User: The target is ketohydroxyglutarate aldolase from Actinopolyspora.

Target sequence: MSDRIVVTLDDEGAADIASVSEELRRTGMHVDQVLEELGVITGSLGQADFAGLRGIRGIASVDTEETFGIP

Starting minibinder: SDELLERALEVIEEAKENGDYELARIAVFAFRNRFKRKVEAKEGEVDARFKERADDYFGQFFASFAKDEKSPEFLEAIIDNLRDLLEEFERLQ

Backbone model:
């Protein structure tokens, strides 16, 4: 079982991934990996909630690792 | 944009060469999310049957991945199919 989440950035967010990463942390997310080439940030939800994360400018989607296996 | 879609395909190729199936899985997921946003942005211009086929196609991909059928041949097929899907989308515009 995993609480891992994957944050997929849009073009705006990917161009400034460090700022998006910082904002995710400020919202309460625990950031594990910043995959600049993909424009993806992985980690766990921590104290954040999905609505808060999805409201950050530059984010295309926020998904749990559990959704990777079966859409 | 198309740049990030192409970058995802490149990352899948690198992951195949390195045997990094977790990175490949993340890259396919990123491609799917961005591709679906592109299709949704063109909803009035894109055949509904294409959208249905694309959704089915991604569902089948992730179901196969969940069965632990990980191999370079599997990743090569994914890359080819994603490229075909993108090319078909571009033809429909």
């Amino acid at each position: 079982m995993s609480d891992r989440i994957v944050v997929t950035l849009d073009d705006e967010g990917a161009a400034d991934i460090a700022s998006v990463s910082e904002e995710l942390r400020r919202t309460g997310m625990h950031v594990d990996q910043v995959l600049e080439e993909l424009g993806v940030i992985t980690g766990s939800l921590g104290q954040a909630d999905f609505a808060g994360l999805r409201g950050i400018r530059g984010i295309a989607s926020v998904d749990t690792e559990e959704t990777f296996g079966i859409p | 944009s198309d740049e990030l879609l192409e970058r995802a395909l490149e990352v899948i190729e690198e992951a195949k060469e390195n045997g990094d199936y977790e990175l490949a899985r993340i890259a396919v997921f990123a491609f799917r999310n961005r591709f679906k946003r592109k299709v949704e942005a063109k909803e009035g211009e894109v055949d509904a049957r294409f959208k249905e086929r694309a959704d089915d196609y991604f569902g089948q991909f992730f179901a196969s991945f969940a069965k632990d059928e990980k191999s370079p041949e599997f990743l090569e097929a994914i890359i080819d199919n994603l490229r075909d899907l993108l090319e078909e989308f571009e033809r429909l515009q």

No affinity measurements support what follows; the structures and binding outcomes are all predictions.

What does F29W/R32P do to the binder?

Reply: Predicted binding is reduced. Both edits are in helix 2. F29 rests against the target's D63, and the larger W29 also reaches its V6, F68 and G69. Neither R32 nor P32 holds a steady contact, but proline tends to disrupt helices, which might outweigh the wider reach. The two effects can't be separated, and the starting design remains the template.

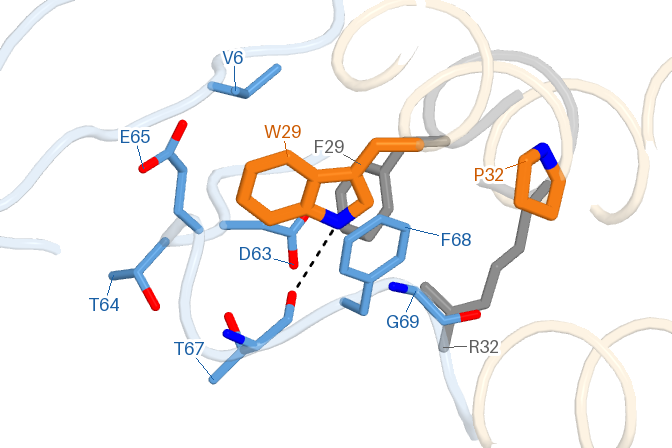
F29W/R32P near the target's V6, D63, F68 and G69, with old side chains gray, new ones orange and target residues blue. In every panel, a dashed line is a polar contact in that particular model; a bond that most other predictions lack is treated as absent in the text.

User: What about A27Y, in the same helix?

Reply: Computed binding goes down sharply. A27 sits against the target's L38, and with tyrosine there the binder has no reliable placement. The spot probably lacks room for a ring.

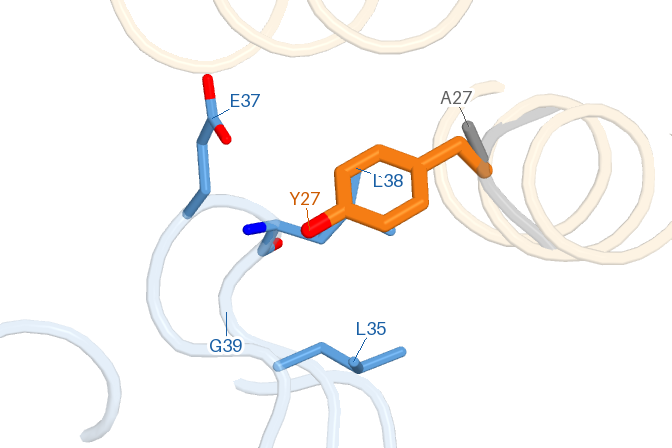
A27Y laid onto the template's pose, beside the target's L35, E37, L38 and G39.

User: How does L4A/I26T fare?

Reply: It comes out behind in the prediction. In helix 1, L4 leans on the target's A14, a contact that alanine gives up. In helix 2, T26 still meets the target's L35, as I26 does. Both edits remove hydrophobic surface, so either could be responsible.

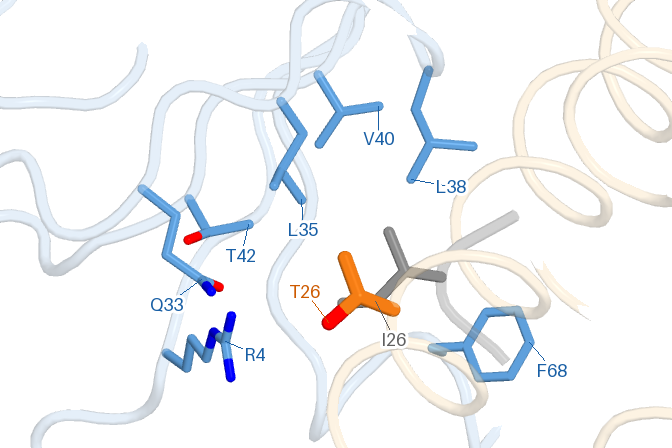
I26T with the target's L35, L38 and V40.

User: And F29H?

Reply: Predicted binding is essentially unchanged, so the template stays. The ring trades contact with the target's D63 for its F68, and the binder's F62 picks up the target's G69. Position 29 seems to tolerate a smaller, more polar ring.

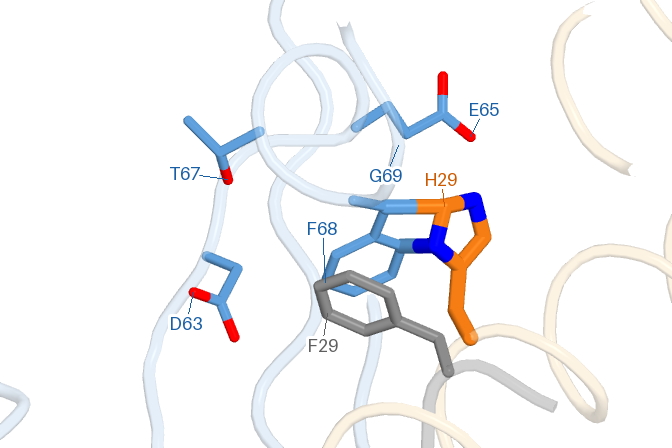
F29H near the target's D63, F68 and G69.

User: What happens with N33Q, in helix 2?

Reply: The modelled interaction gets stronger, and this mutant becomes the template. N33 hydrogen-bonds to T8, S61 and D63 on the target's strands, while Q33 keeps only the bond to D63. Elsewhere, the binder's A30 meets the target's L38, R32 bonds to the backbone of the target's I70, and F62 touches the target's G69. The longer amide may let the helix settle better as a whole.

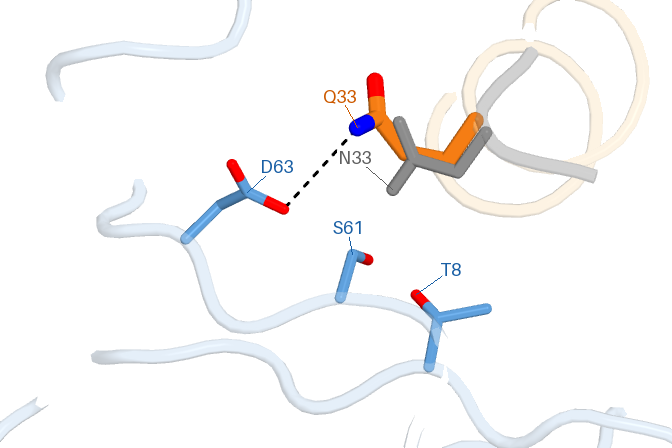
N33Q with the target's T8, S61 and D63.

User: What does K42V/E52K do?

Reply: Computed binding goes up, and both edits join the template. Position 42 is in a loop and 52 in helix 3, and neither has a steady target contact before or after, so the contacts don't explain the gain.

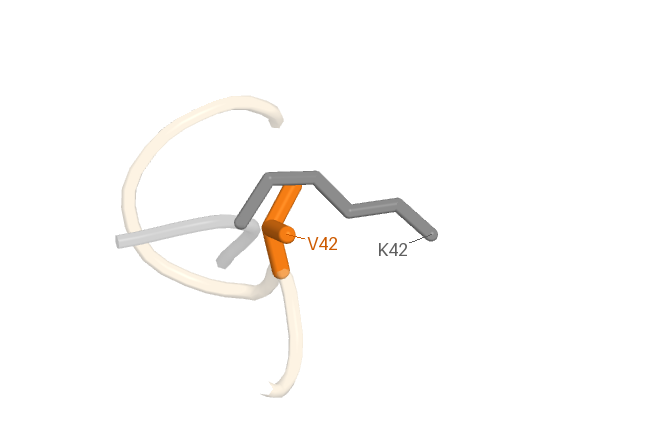
K42V, with no target residue close enough to be drawn.

User: How about A8I/R37E?

Reply: Predicted binding is greatly reduced. In helix 1, I8 presses on the target's L38, which A8 only grazes. In helix 2, R37 lies against the target's A60, whereas the glutamate just skims its A60 and D10. The binder's S1 and L4 also lose hold of the target's D10 and D11 patch. Crowding from isoleucine and an acid brought near an acid are both plausible causes.

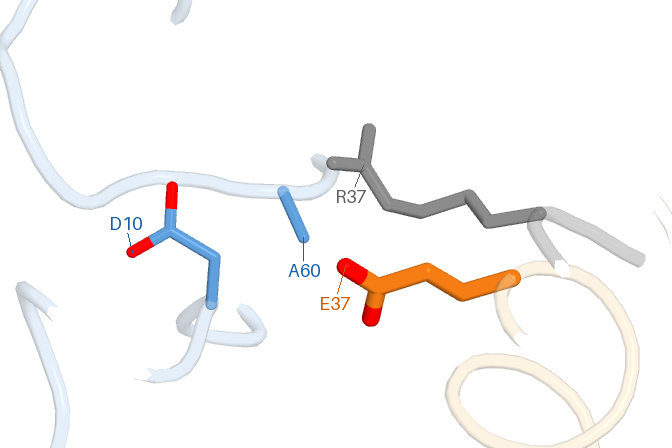
R37E beside the target's D10 and A60.

User: What is the result for R25Y/A27D, both in helix 2?

Reply: The modelled interaction gets much weaker. Y25 keeps R25's contact with the target's F68 but cannot form its salt bridge to the target's E65. D27 puts a charge against the target's hydrophobic L38, where alanine sits in the template. Either could be costly, and the start of helix 1 loses contacts too.

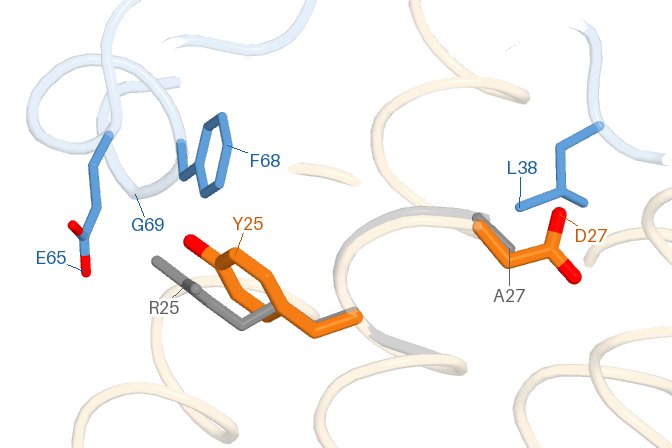
R25Y/A27D with the target's L38, E65 and F68.

User: And L4G/A30F?

Reply: This mutant falls far behind in the prediction. G4 loses leucine's contacts with the target's D10, D11 and A14. In helix 2, F30 extends from alanine's partner, the target's L38, to its T8 and V40, but the binder's R32 loses its bond to the target's I70. The ring may shift the helix, or glycine may loosen helix 1.

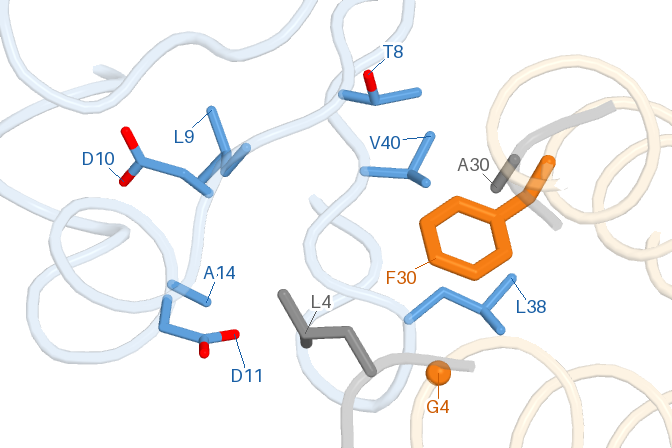
L4G/A30F near the target's T8, D10, D11, A14, L38 and V40.

User: What comes of L4Q/R7F/A27E/R32N?

Reply: Computed binding drops steeply, and no dependable complex emerges. In the template, L4 covers the target's D10, D11 and A14, R7 brushes its A14, E36 and E37, A27 meets its L38, and R32 engages its I70 and P71. A27E is a suspect, given the earlier mutants at 27, but no edit can be singled out.

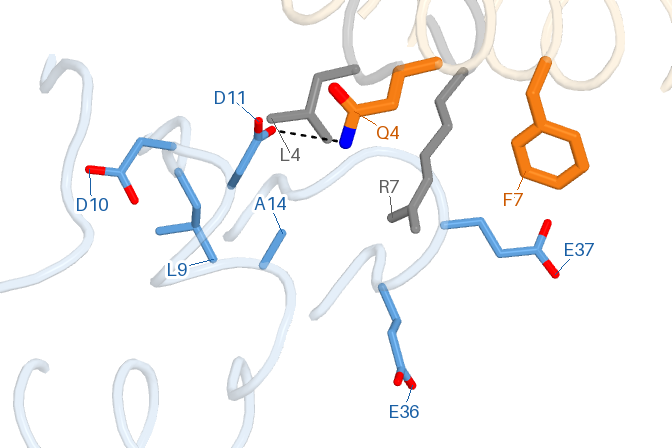
L4Q and R7F near the target's D10, D11, A14, E36 and E37.

User: What about R34F?

Reply: The modelled interaction gets weaker. From helix 2, R34 hydrogen-bonds to the target's backbone at L9, L38 and G39. Phenylalanine has no side-chain donor and instead lies against the target's T8, which apparently makes up for only part of the loss.

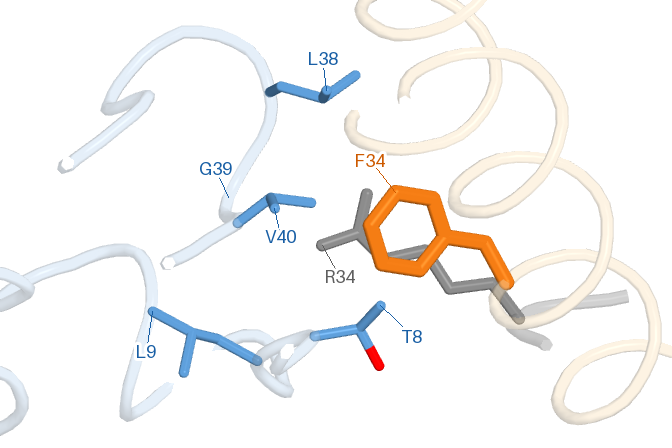
R34F with the target's T8, L9, L38 and G39.

User: How does A27V/R34K compare with the template?

Reply: Predicted binding is much reduced. V27 still touches the target's L38, but is bulkier than alanine and less suited to a helix. K34 keeps the positive charge and the bond to the target's L38 backbone, while losing those to its L9 and G39. Both changes look conservative, and their shares of the loss are unknown.

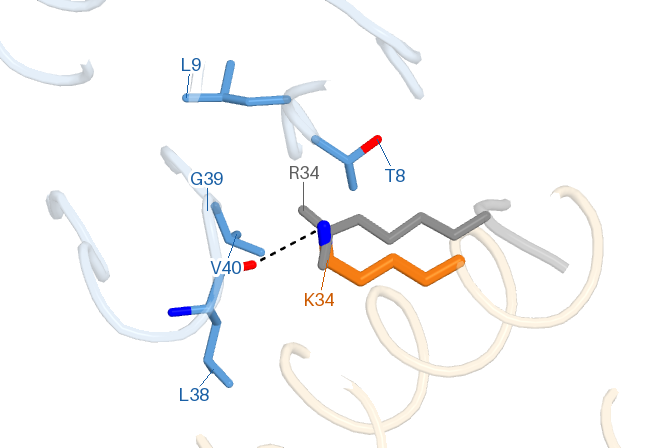
R34K with the target's L9, L38 and G39.

User: And R7S/R25Y/F29N/R32S?

Reply: It comes out well behind in the prediction. S7, like R7, only brushes the target's E37. Y25 loses the target's E65 and F68, and S32 loses its I70 and P71. N29 swaps ring packing on the target's D63 and F68 for a hydrogen bond to D63. Together, the edits strip much of helix 2's hold on the target's C-terminal stretch, a likely reason for the drop.

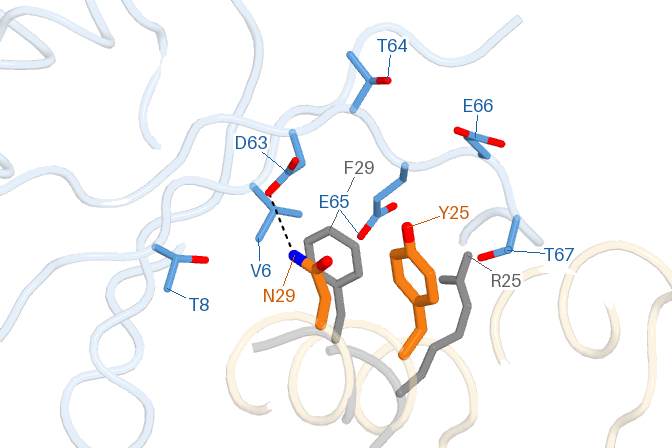
R25Y and F29N near the target's V6, T8, D63 and E65.

User: What does R34V do?

Reply: Computed binding goes down a long way. Valine loses arginine's bonds to the target's L9, L38 and G39 and makes no lasting contact in return, while the binder's S1 and L4 slip from the target's D10 and D11 patch. Being too short to pack as phenylalanine does may explain the larger loss.

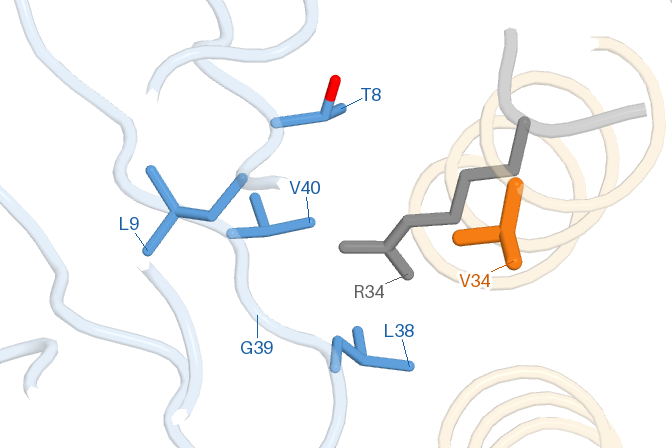
R34V near the target's T8, L9, L38 and G39.

User: How does R7N/E14R/R25K/A63S fare?

Reply: Predicted binding is improved, and all four edits enter the template. In helix 1, E14 puts a negative charge near the target's E37, and R14 turns that into a salt bridge. N7 packs against the same glutamate and bonds to its backbone, where R7 barely reaches. K25 preserves arginine's contacts with the target's E65 and F68, and position 63, in helix 3, stays clear of the target. The binder's R34 now pairs with the target's D11, while S1 and L4 let go of that patch, so their contacts seem dispensable. The charge reversal is an appealing explanation, but no mutant isolates it.

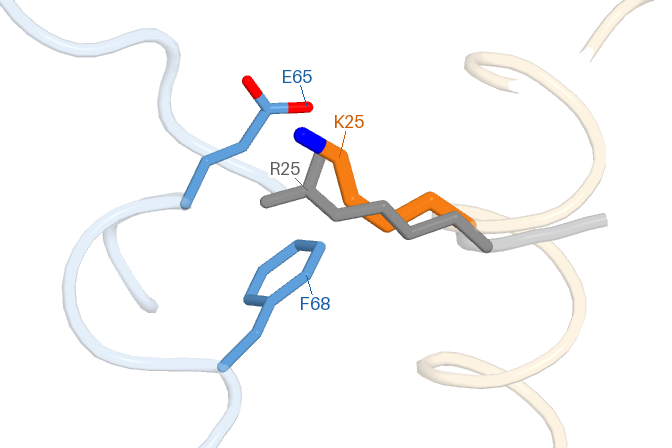
R25K with the target's E65 and F68.

User: What about R34N/K36R?

Reply: The modelled interaction gets weaker. N34 gives up the salt bridge to the target's D11 and only grazes its L9 and L38. At 36, also in helix 2, either side chain just skims the target's P71. The lost bridge is the likelier cause, in keeping with the other replacements of R34.

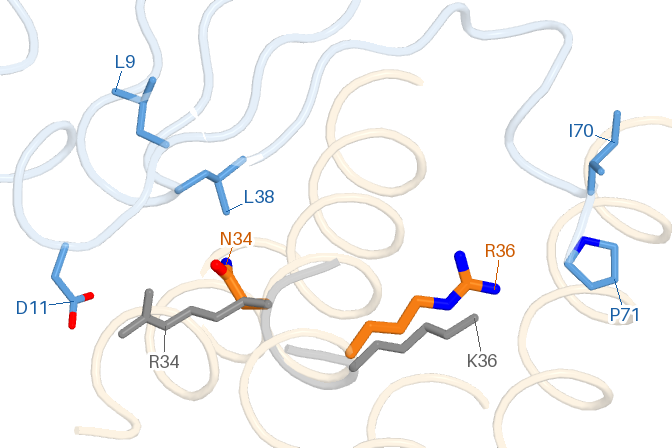
R34N/K36R near the target's L9, D11, L38 and P71.

User: And F29H/R34N?

Reply: Computed binding goes down. H29 retains the target's V6, D63 and F68 and adds a hydrogen bond to D63, but loses its T8. N34 again forfeits the bridge to the target's D11. Since F29H alone is neutral on an earlier template, suspicion falls mainly on R34N.

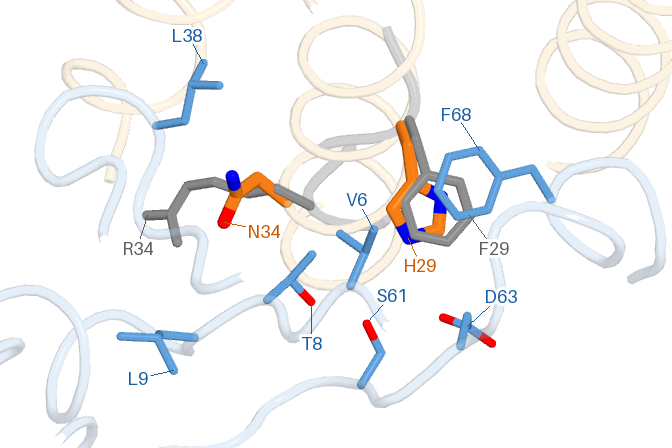
F29H/R34N with the target's V6, T8, L9, L38, D63 and F68.

User: Which design is best overall, and what does this target want from a binder?

Reply: The best carries R7N/E14R/R25K/N33Q/K42V/E52K/A63S. It comes out far ahead of the start in the prediction, with a confidently modelled interface.

Its sequence is: SDELLENALEVIERAKENGDYELAKIAVFAFRQRFKRKVEAVEGEVDARFKKRADDYFGQFFSSFAKDEKSPEFLEAIIDNLRDLLEEFERLQ

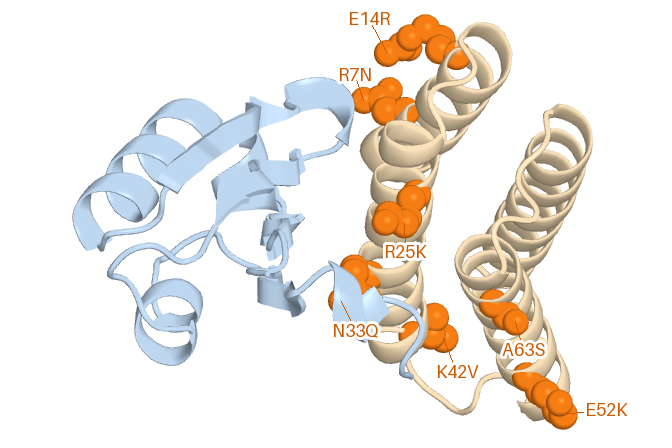
The whole final complex, with the target pale blue, the binder pale orange and side chains that differ from the start as orange spheres.

The predictions favor positive side chains facing this target's acids: arginine at binder position 14 for its E37, lysine or arginine at 25 for its E65, and arginine at 34 for its D11 or nearby backbone. R34 has the firmest support, since every mutant replacing it falls behind.

Among these charges, they favor a close fit. Alanine at 27 and V11 meet the target's L38, and a ring at 29, phenylalanine or histidine, lies by its D63 and F68. Glutamine is preferred to asparagine at 33, by the target's T8. In the best design, N7 bonds to the target's E37 backbone, R32 to its F68 backbone, and R37 rests on its A60, although none of these is tested alone.

The clearest things to avoid are bulk at 27 and the loss of R34. On evidence from combined edits only, the predictions also disfavor an acid at 27 or 37, tyrosine at 25, proline at 32, larger residues at 8 or 30, and replacing L4.